# An antibody Fv against an ACT domain-containing protein

Target, an ACT domain-containing protein from the Sinorhizobium/Ensifer group: MRYTVESDDLENILSRLLDVMRRLGVSVSKLAVEVDGGQARLDIDVSSASHAVSNTLRERIAQIAGTQPAQDLEHGGCAAVS

Starting Fv: VH: QVQLQESGPGLVKPSETLSLTCTVSGFSVTDGAQHWVRQAPGKGLEWLGVIIYLFDEYYNTPFTSRLTISVDTSKNQFSLKLSSVTAADTAVYYCARQGKGSNYHWGQGTLVTVSS VL: EIVLTQSPDFQSVTPKEKVTITCRASQSVSKDLHWYQQKPDQSPKLLIKHASTLLSGIPSRFSGSGSGTDFTLTINSLEAEDAATYYCQQDYSWPVTFGQGTKLEIK

The target site comprises helical residues R22, R23, L24, H51, A52, V53, T56, E59 and R60, and loop residues G25, S27, S48 and S50. The starting Fv cannot be placed reliably against the target.

All structures and outcomes here come from computation rather than measurement. Numbering is sequential along each chain. Binder residues are labelled heavy-chain or light-chain.

## 1. Light-chain position 32

The edit is D to L at light-chain position 32, in CDR-L1, and it seems to hurt predicted binding. Leucine replaces a negative charge with a hydrophobic group, but neither version has a dependable binding geometry, so contacts cannot explain the result.

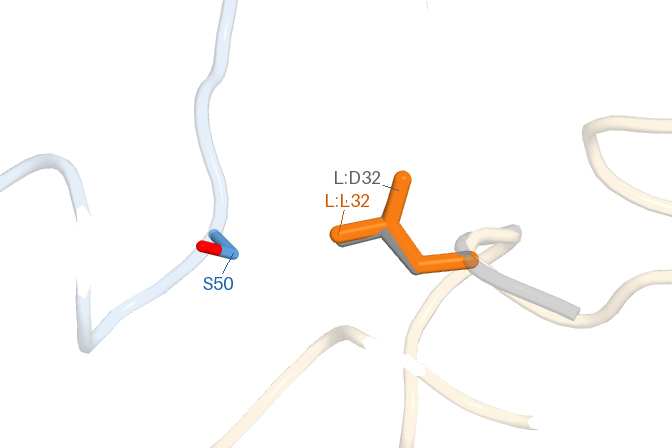
Light-chain D to L at position 32 near target S50, with the old binder laid onto the new pose (old side chain gray, new orange, target blue). Here and below, any dashes link polar atoms that lie close in one sampled model; the text goes by what most predictions agree on, which may be fewer bonds.

## 2. Heavy-chain position 100, light-chain position 94

K to H at heavy-chain position 100 comes with W to E at light-chain position 94. What the pair produces is weaker predicted binding. CDR-H3 gives up a long cation and CDR-L3 trades an aromatic for an acid. With the pose still uncertain, neither can be singled out, and the starting Fv remains the running best.

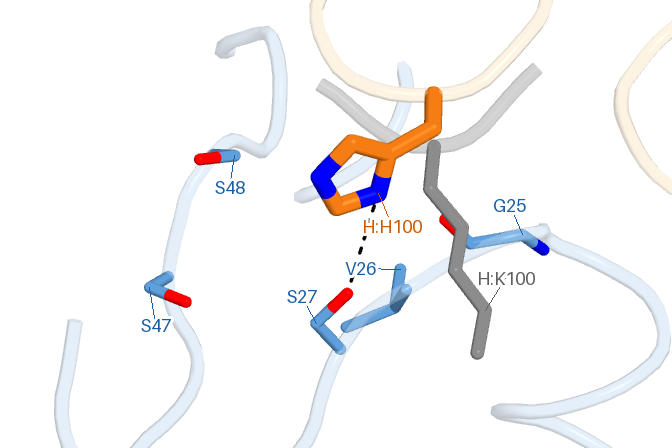
Heavy-chain K to H at position 100, with target G25, S27 and S48.

## 3. Heavy-chain positions 55 and 101

The heavy-chain variant with F to V at position 55 and G to N at position 101 is predicted to engage the target more strongly than the running best does. A credible pose now appears. Heavy-chain V55, in CDR-H2, rests against target R23, L24 and R60, and its backbone hydrogen-bonds to R60. Heavy-chain N101, in CDR-H3, touches and hydrogen-bonds to target S48.

Valine may fit where phenylalanine is too bulky, while asparagine supplies a polar side chain that glycine lacks. Their contributions are not separated here, and both edits are carried forward.

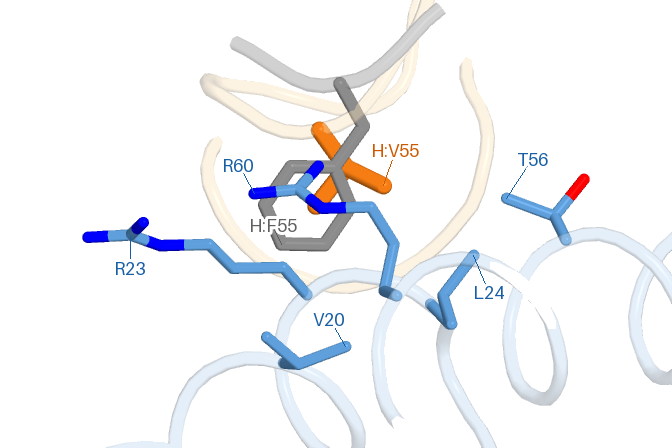
Heavy-chain F to V at position 55, with target R23, L24 and R60.

## 4. Heavy-chain position 54

L to E at heavy-chain position 54 seems to do little to predicted binding. Glutamate keeps leucine's packing against target R23 and adds a salt bridge to it, but heavy-chain N101 loses its hold on target S48. Gain and loss may cancel, or the ion pair may barely repay the cost of shedding water. Leucine stays.

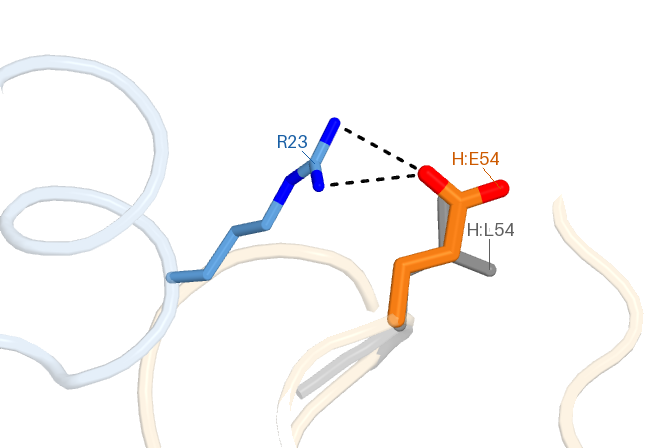
Heavy-chain L to E at position 54, with target R23.

## 5. Heavy-chain position 54, light-chain position 94

Together, L to D at heavy-chain position 54 and W to I at light-chain position 94 produce much weaker predicted binding. In the running best, the leucine lies against target R23 and the tryptophan against target A52. The variant can no longer be placed with confidence. Both replacements offer less nonpolar surface, which may loosen the fit, though either could be responsible.

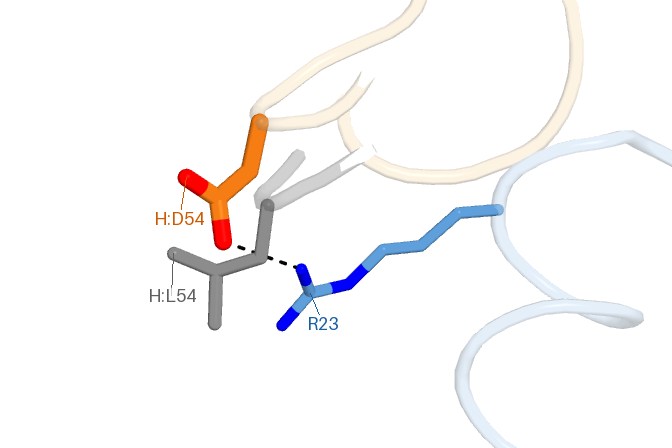
Heavy-chain L to D at position 54, with target R23.

## 6. Heavy-chain position 101, light-chain position 92

With N to L at heavy-chain position 101 and Y to Q at light-chain position 92, the Fv is expected to bind about as strongly as the running best. Leucine gives up asparagine's contacts with target S48 and only grazes target S47. Glutamine preserves tyrosine's packing against target H51 and its main-chain bond with target A52, and hydrogen-bonds to H51 through its side chain where tyrosine uses its backbone.

Elsewhere, heavy-chain Q98 gains a hydrogen bond to target S50, and light-chain D32 touches and bonds to target H51. These gains may offset the loss. Neither edit is kept.

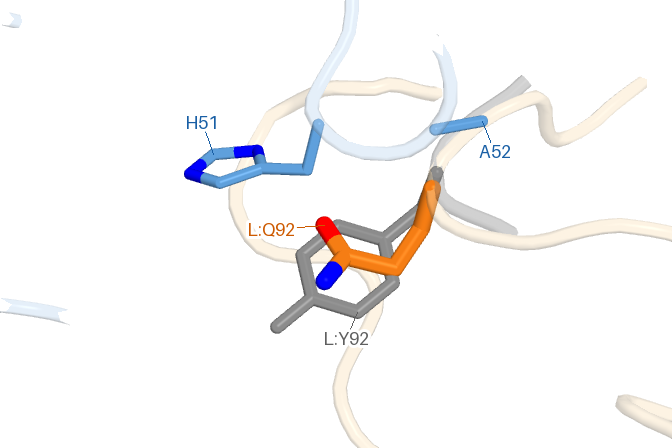
Light-chain Y to Q at position 92, with target H51 and A52.

## 7. Heavy-chain position 53

Y to D at heavy-chain position 53 appears to harm modelled binding. Both residues merely brush target R23, so the new acid gains no salt bridge. Heavy-chain N101 loses its hydrogen bond to target S48, but that loss is tolerated in rounds 4 and 6. The contacts leave this result largely unexplained.

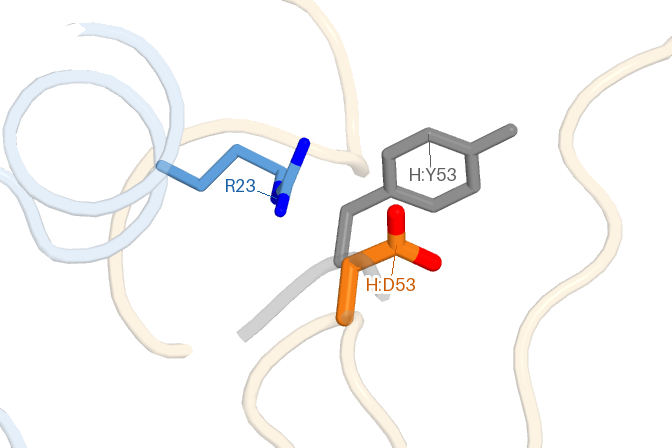
Heavy-chain Y to D at position 53, with target R23.

## 8. Light-chain positions 91 and 94

The light-chain edits are D to S at position 91 and W to V at position 94. What they produce is a large fall in predicted binding. Beforehand, the aspartate sits against target S50 and bonds to it through its own backbone, while the tryptophan covers target A52. Afterwards no reliable pose remains. As in round 5, a smaller aliphatic residue replaces the tryptophan, suggesting that its broad ring matters, although it is never changed alone.

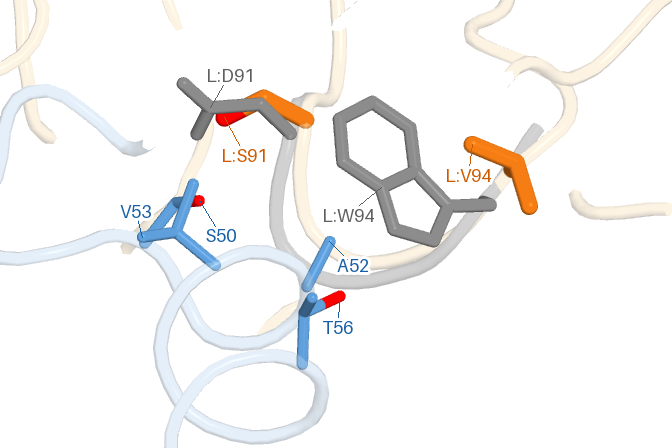
Light-chain D to S at position 91 and W to V at position 94, with target S50, A52, V53 and T56.

## 9. Heavy-chain position 32

The variant with G to R at heavy-chain position 32, in CDR-H1, is predicted to engage the target more strongly than the running best does. Glycine makes a main-chain hydrogen bond with the backbone of target R23. Arginine instead bonds to the backbone of target R22 and lies against target G25. Heavy-chain V55 also reaches target V20, while heavy-chain T30 loses its bond to target R22.

A target glycine leaves the neighbouring backbone accessible, which may suit a long hydrogen-bond donor despite the positive charges nearby. The edit is carried forward.

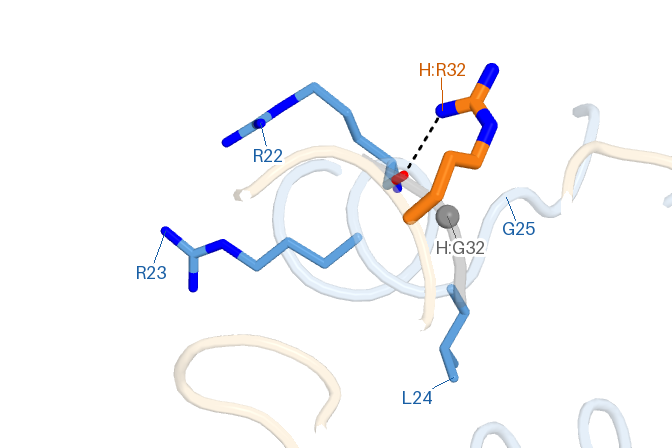
Heavy-chain G to R at position 32, with target R22, R23, L24 and G25.

## 10. Heavy-chain position 102

S to L at heavy-chain position 102 seems to leave computed binding about the same. Serine only skims target S50, and leucine finds no lasting contact, as expected of a peripheral position. Light-chain W94 gains a hydrogen bond to the backbone of target A52 without evident benefit. Serine stays.

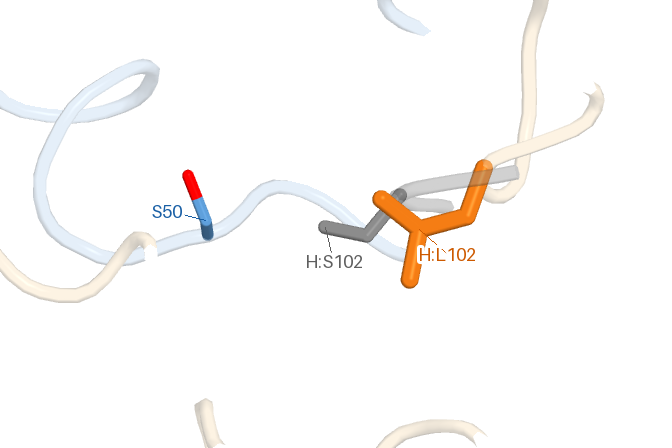
Heavy-chain S to L at position 102, with target S50.

## 11. Heavy-chain positions 31 and 58

The heavy-chain edits D to K at position 31 and Y to N at position 58 yield weaker predicted binding. Aspartate packs and forms a salt bridge with target R22, whereas lysine scarcely meets target R22 or R23. Tyrosine hydrogen-bonds to target T56, whereas asparagine has no stable partner.

Neighbouring contacts also shift. Heavy-chain R32 trades its bond to the backbone of target R22 for bonds to the backbone at R23 and G25. Heavy-chain Y53 gains packing against target R23 as heavy-chain I52 loses it, and heavy-chain V55 stops packing against target R60. Charge repulsion and asparagine's shorter reach are both plausible causes.

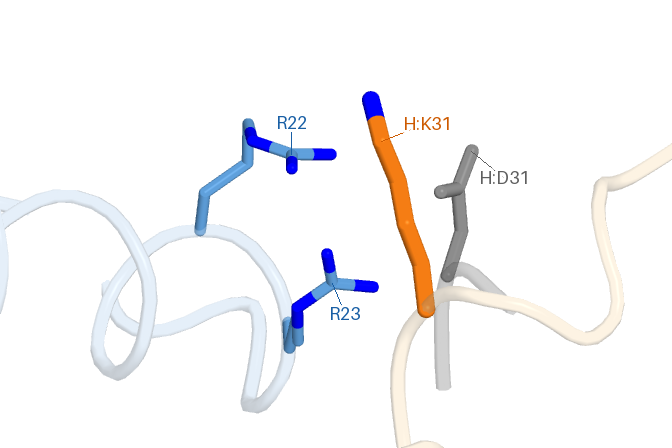
Heavy-chain D to K at position 31 near target R22 and R23, with the old binder laid onto the new pose.

## 12. Heavy-chain position 100

With K to S at heavy-chain position 100, the Fv is modelled to bind less strongly than the running best. Lysine lies against target G25, and serine replaces that packing with a hydrogen bond to the G25 backbone. The bond apparently does not compensate for the surface that lysine's long side chain covers.

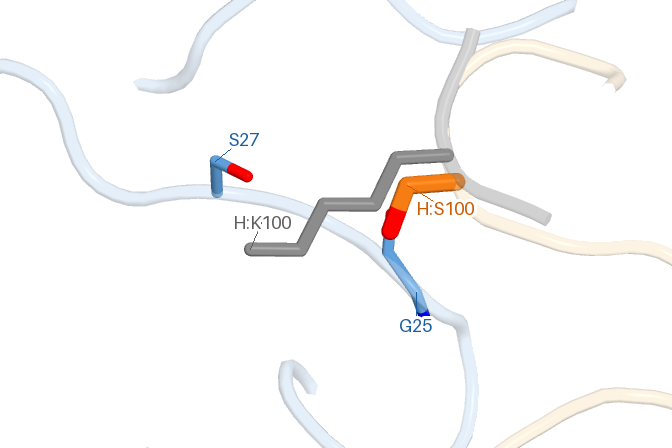
Heavy-chain K to S at position 100, with target G25 and S27.

## 13. Heavy-chain position 100, light-chain position 91

Combining K to H at heavy-chain position 100 with D to S at light-chain position 91 seems to hurt predicted binding. Histidine retains lysine's contact with target G25 and adds target S27. Serine keeps the backbone bond to target S50 but loses aspartate's packing there. Either lost charge, or the lost packing, could matter. A pose survives with this serine, which points further toward the tryptophan replacement as a factor in round 8.

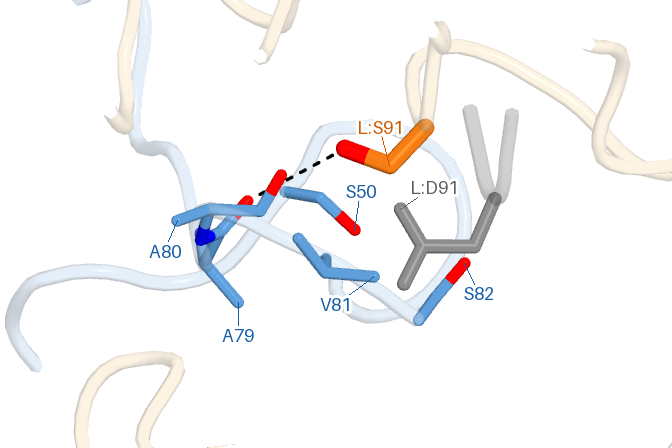
Light-chain D to S at position 91, with target S50 and A79 to S82.

## 14. Light-chain position 32

What D to S at light-chain position 32 produces is weaker computed binding. Aspartate presses against target S50 and hydrogen-bonds to the backbone of target H51. Serine hardly reaches either, and light-chain D91 also loses its packing against target S50. A carboxylate is a good acceptor for a backbone amide, a role for which serine may be too short and which the leucine of round 1 cannot fill.

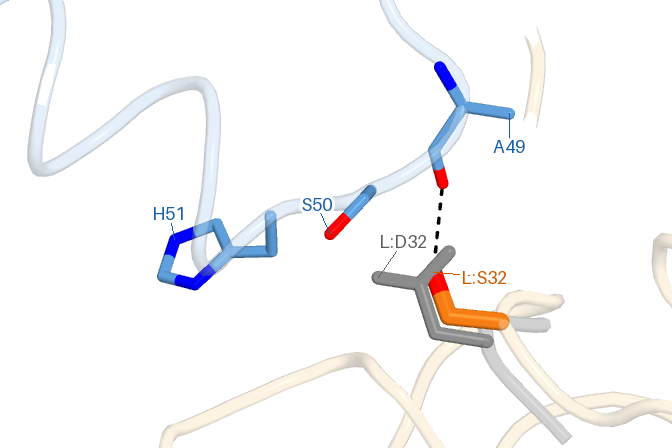
Light-chain D to S at position 32, with target A49, S50 and H51.

## 15. Heavy-chain position 33

The variant with A to L at heavy-chain position 33 is predicted to engage the target more strongly than the running best does. Alanine only grazes target R23, whereas leucine settles against target L24. Heavy-chain R32 also gains a main-chain bond with the backbone of target R23. The larger hydrophobic side chain probably fills space beside the target leucine and steadies CDR-H1. The edit is kept.

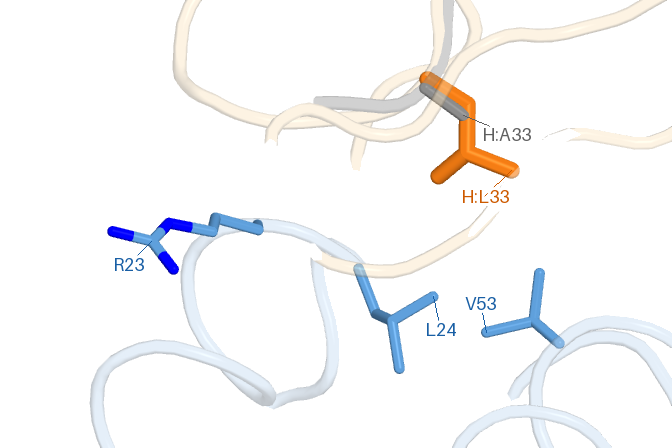
Heavy-chain A to L at position 33, with target R23, L24 and V53.

## The resulting interface

The best design overall is that of round 15: VH: QVQLQESGPGLVKPSETLSLTCTVSGFSVTDRLQHWVRQAPGKGLEWLGVIIYLVDEYYNTPFTSRLTISVDTSKNQFSLKLSSVTAADTAVYYCARQGKNSNYHWGQGTLVTVSS VL: EIVLTQSPDFQSVTPKEKVTITCRASQSVSKDLHWYQQKPDQSPKLLIKHASTLLSGIPSRFSGSGSGTDFTLTINSLEAEDAATYYCQQDYSWPVTFGQGTKLEIK

It differs from the start at heavy-chain R32, L33, V55 and N101. Its predicted binding is far better, and its interface is modelled with moderate confidence.

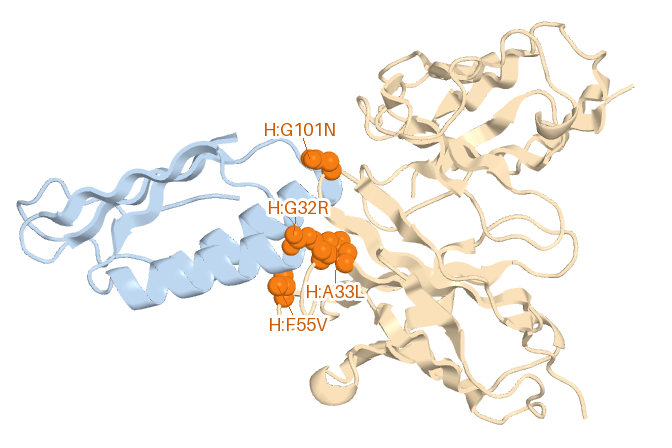
The final complex, with the target pale blue, the binder pale orange and side chains differing from the start as orange spheres.

Around target R22 to G25, the predictions favor an acid at heavy-chain position 31 to pair with target R22, and long basic side chains at heavy-chain positions 32 and 100 to cover target G25. They favor aliphatic packing against target R23 and L24, shared among heavy-chain L33, I52, L54 and V55. The backbones of the last two bond to target R60, and heavy-chain Y58 reaches target T56.

Along target S50 to A52, they favor light-chain D32 as a hydrogen-bond acceptor, backbone bonds from light-chain positions 91 and 92, and probably a large aromatic at light-chain position 94. Light-chain position 92 and heavy-chain positions 101 and 102 appear tolerant, and heavy-chain position 54 accepts glutamate.

The predictions disfavor aspartate at heavy-chain position 53, serine at heavy-chain position 100, and serine or leucine at light-chain position 32. On the less direct evidence of paired edits, they also disfavor reversing the charge of heavy-chain D31, shortening heavy-chain Y58 or shrinking light-chain W94. Heavy-chain D56 remains close to the like-charged target E59, a possible liability that no round tests.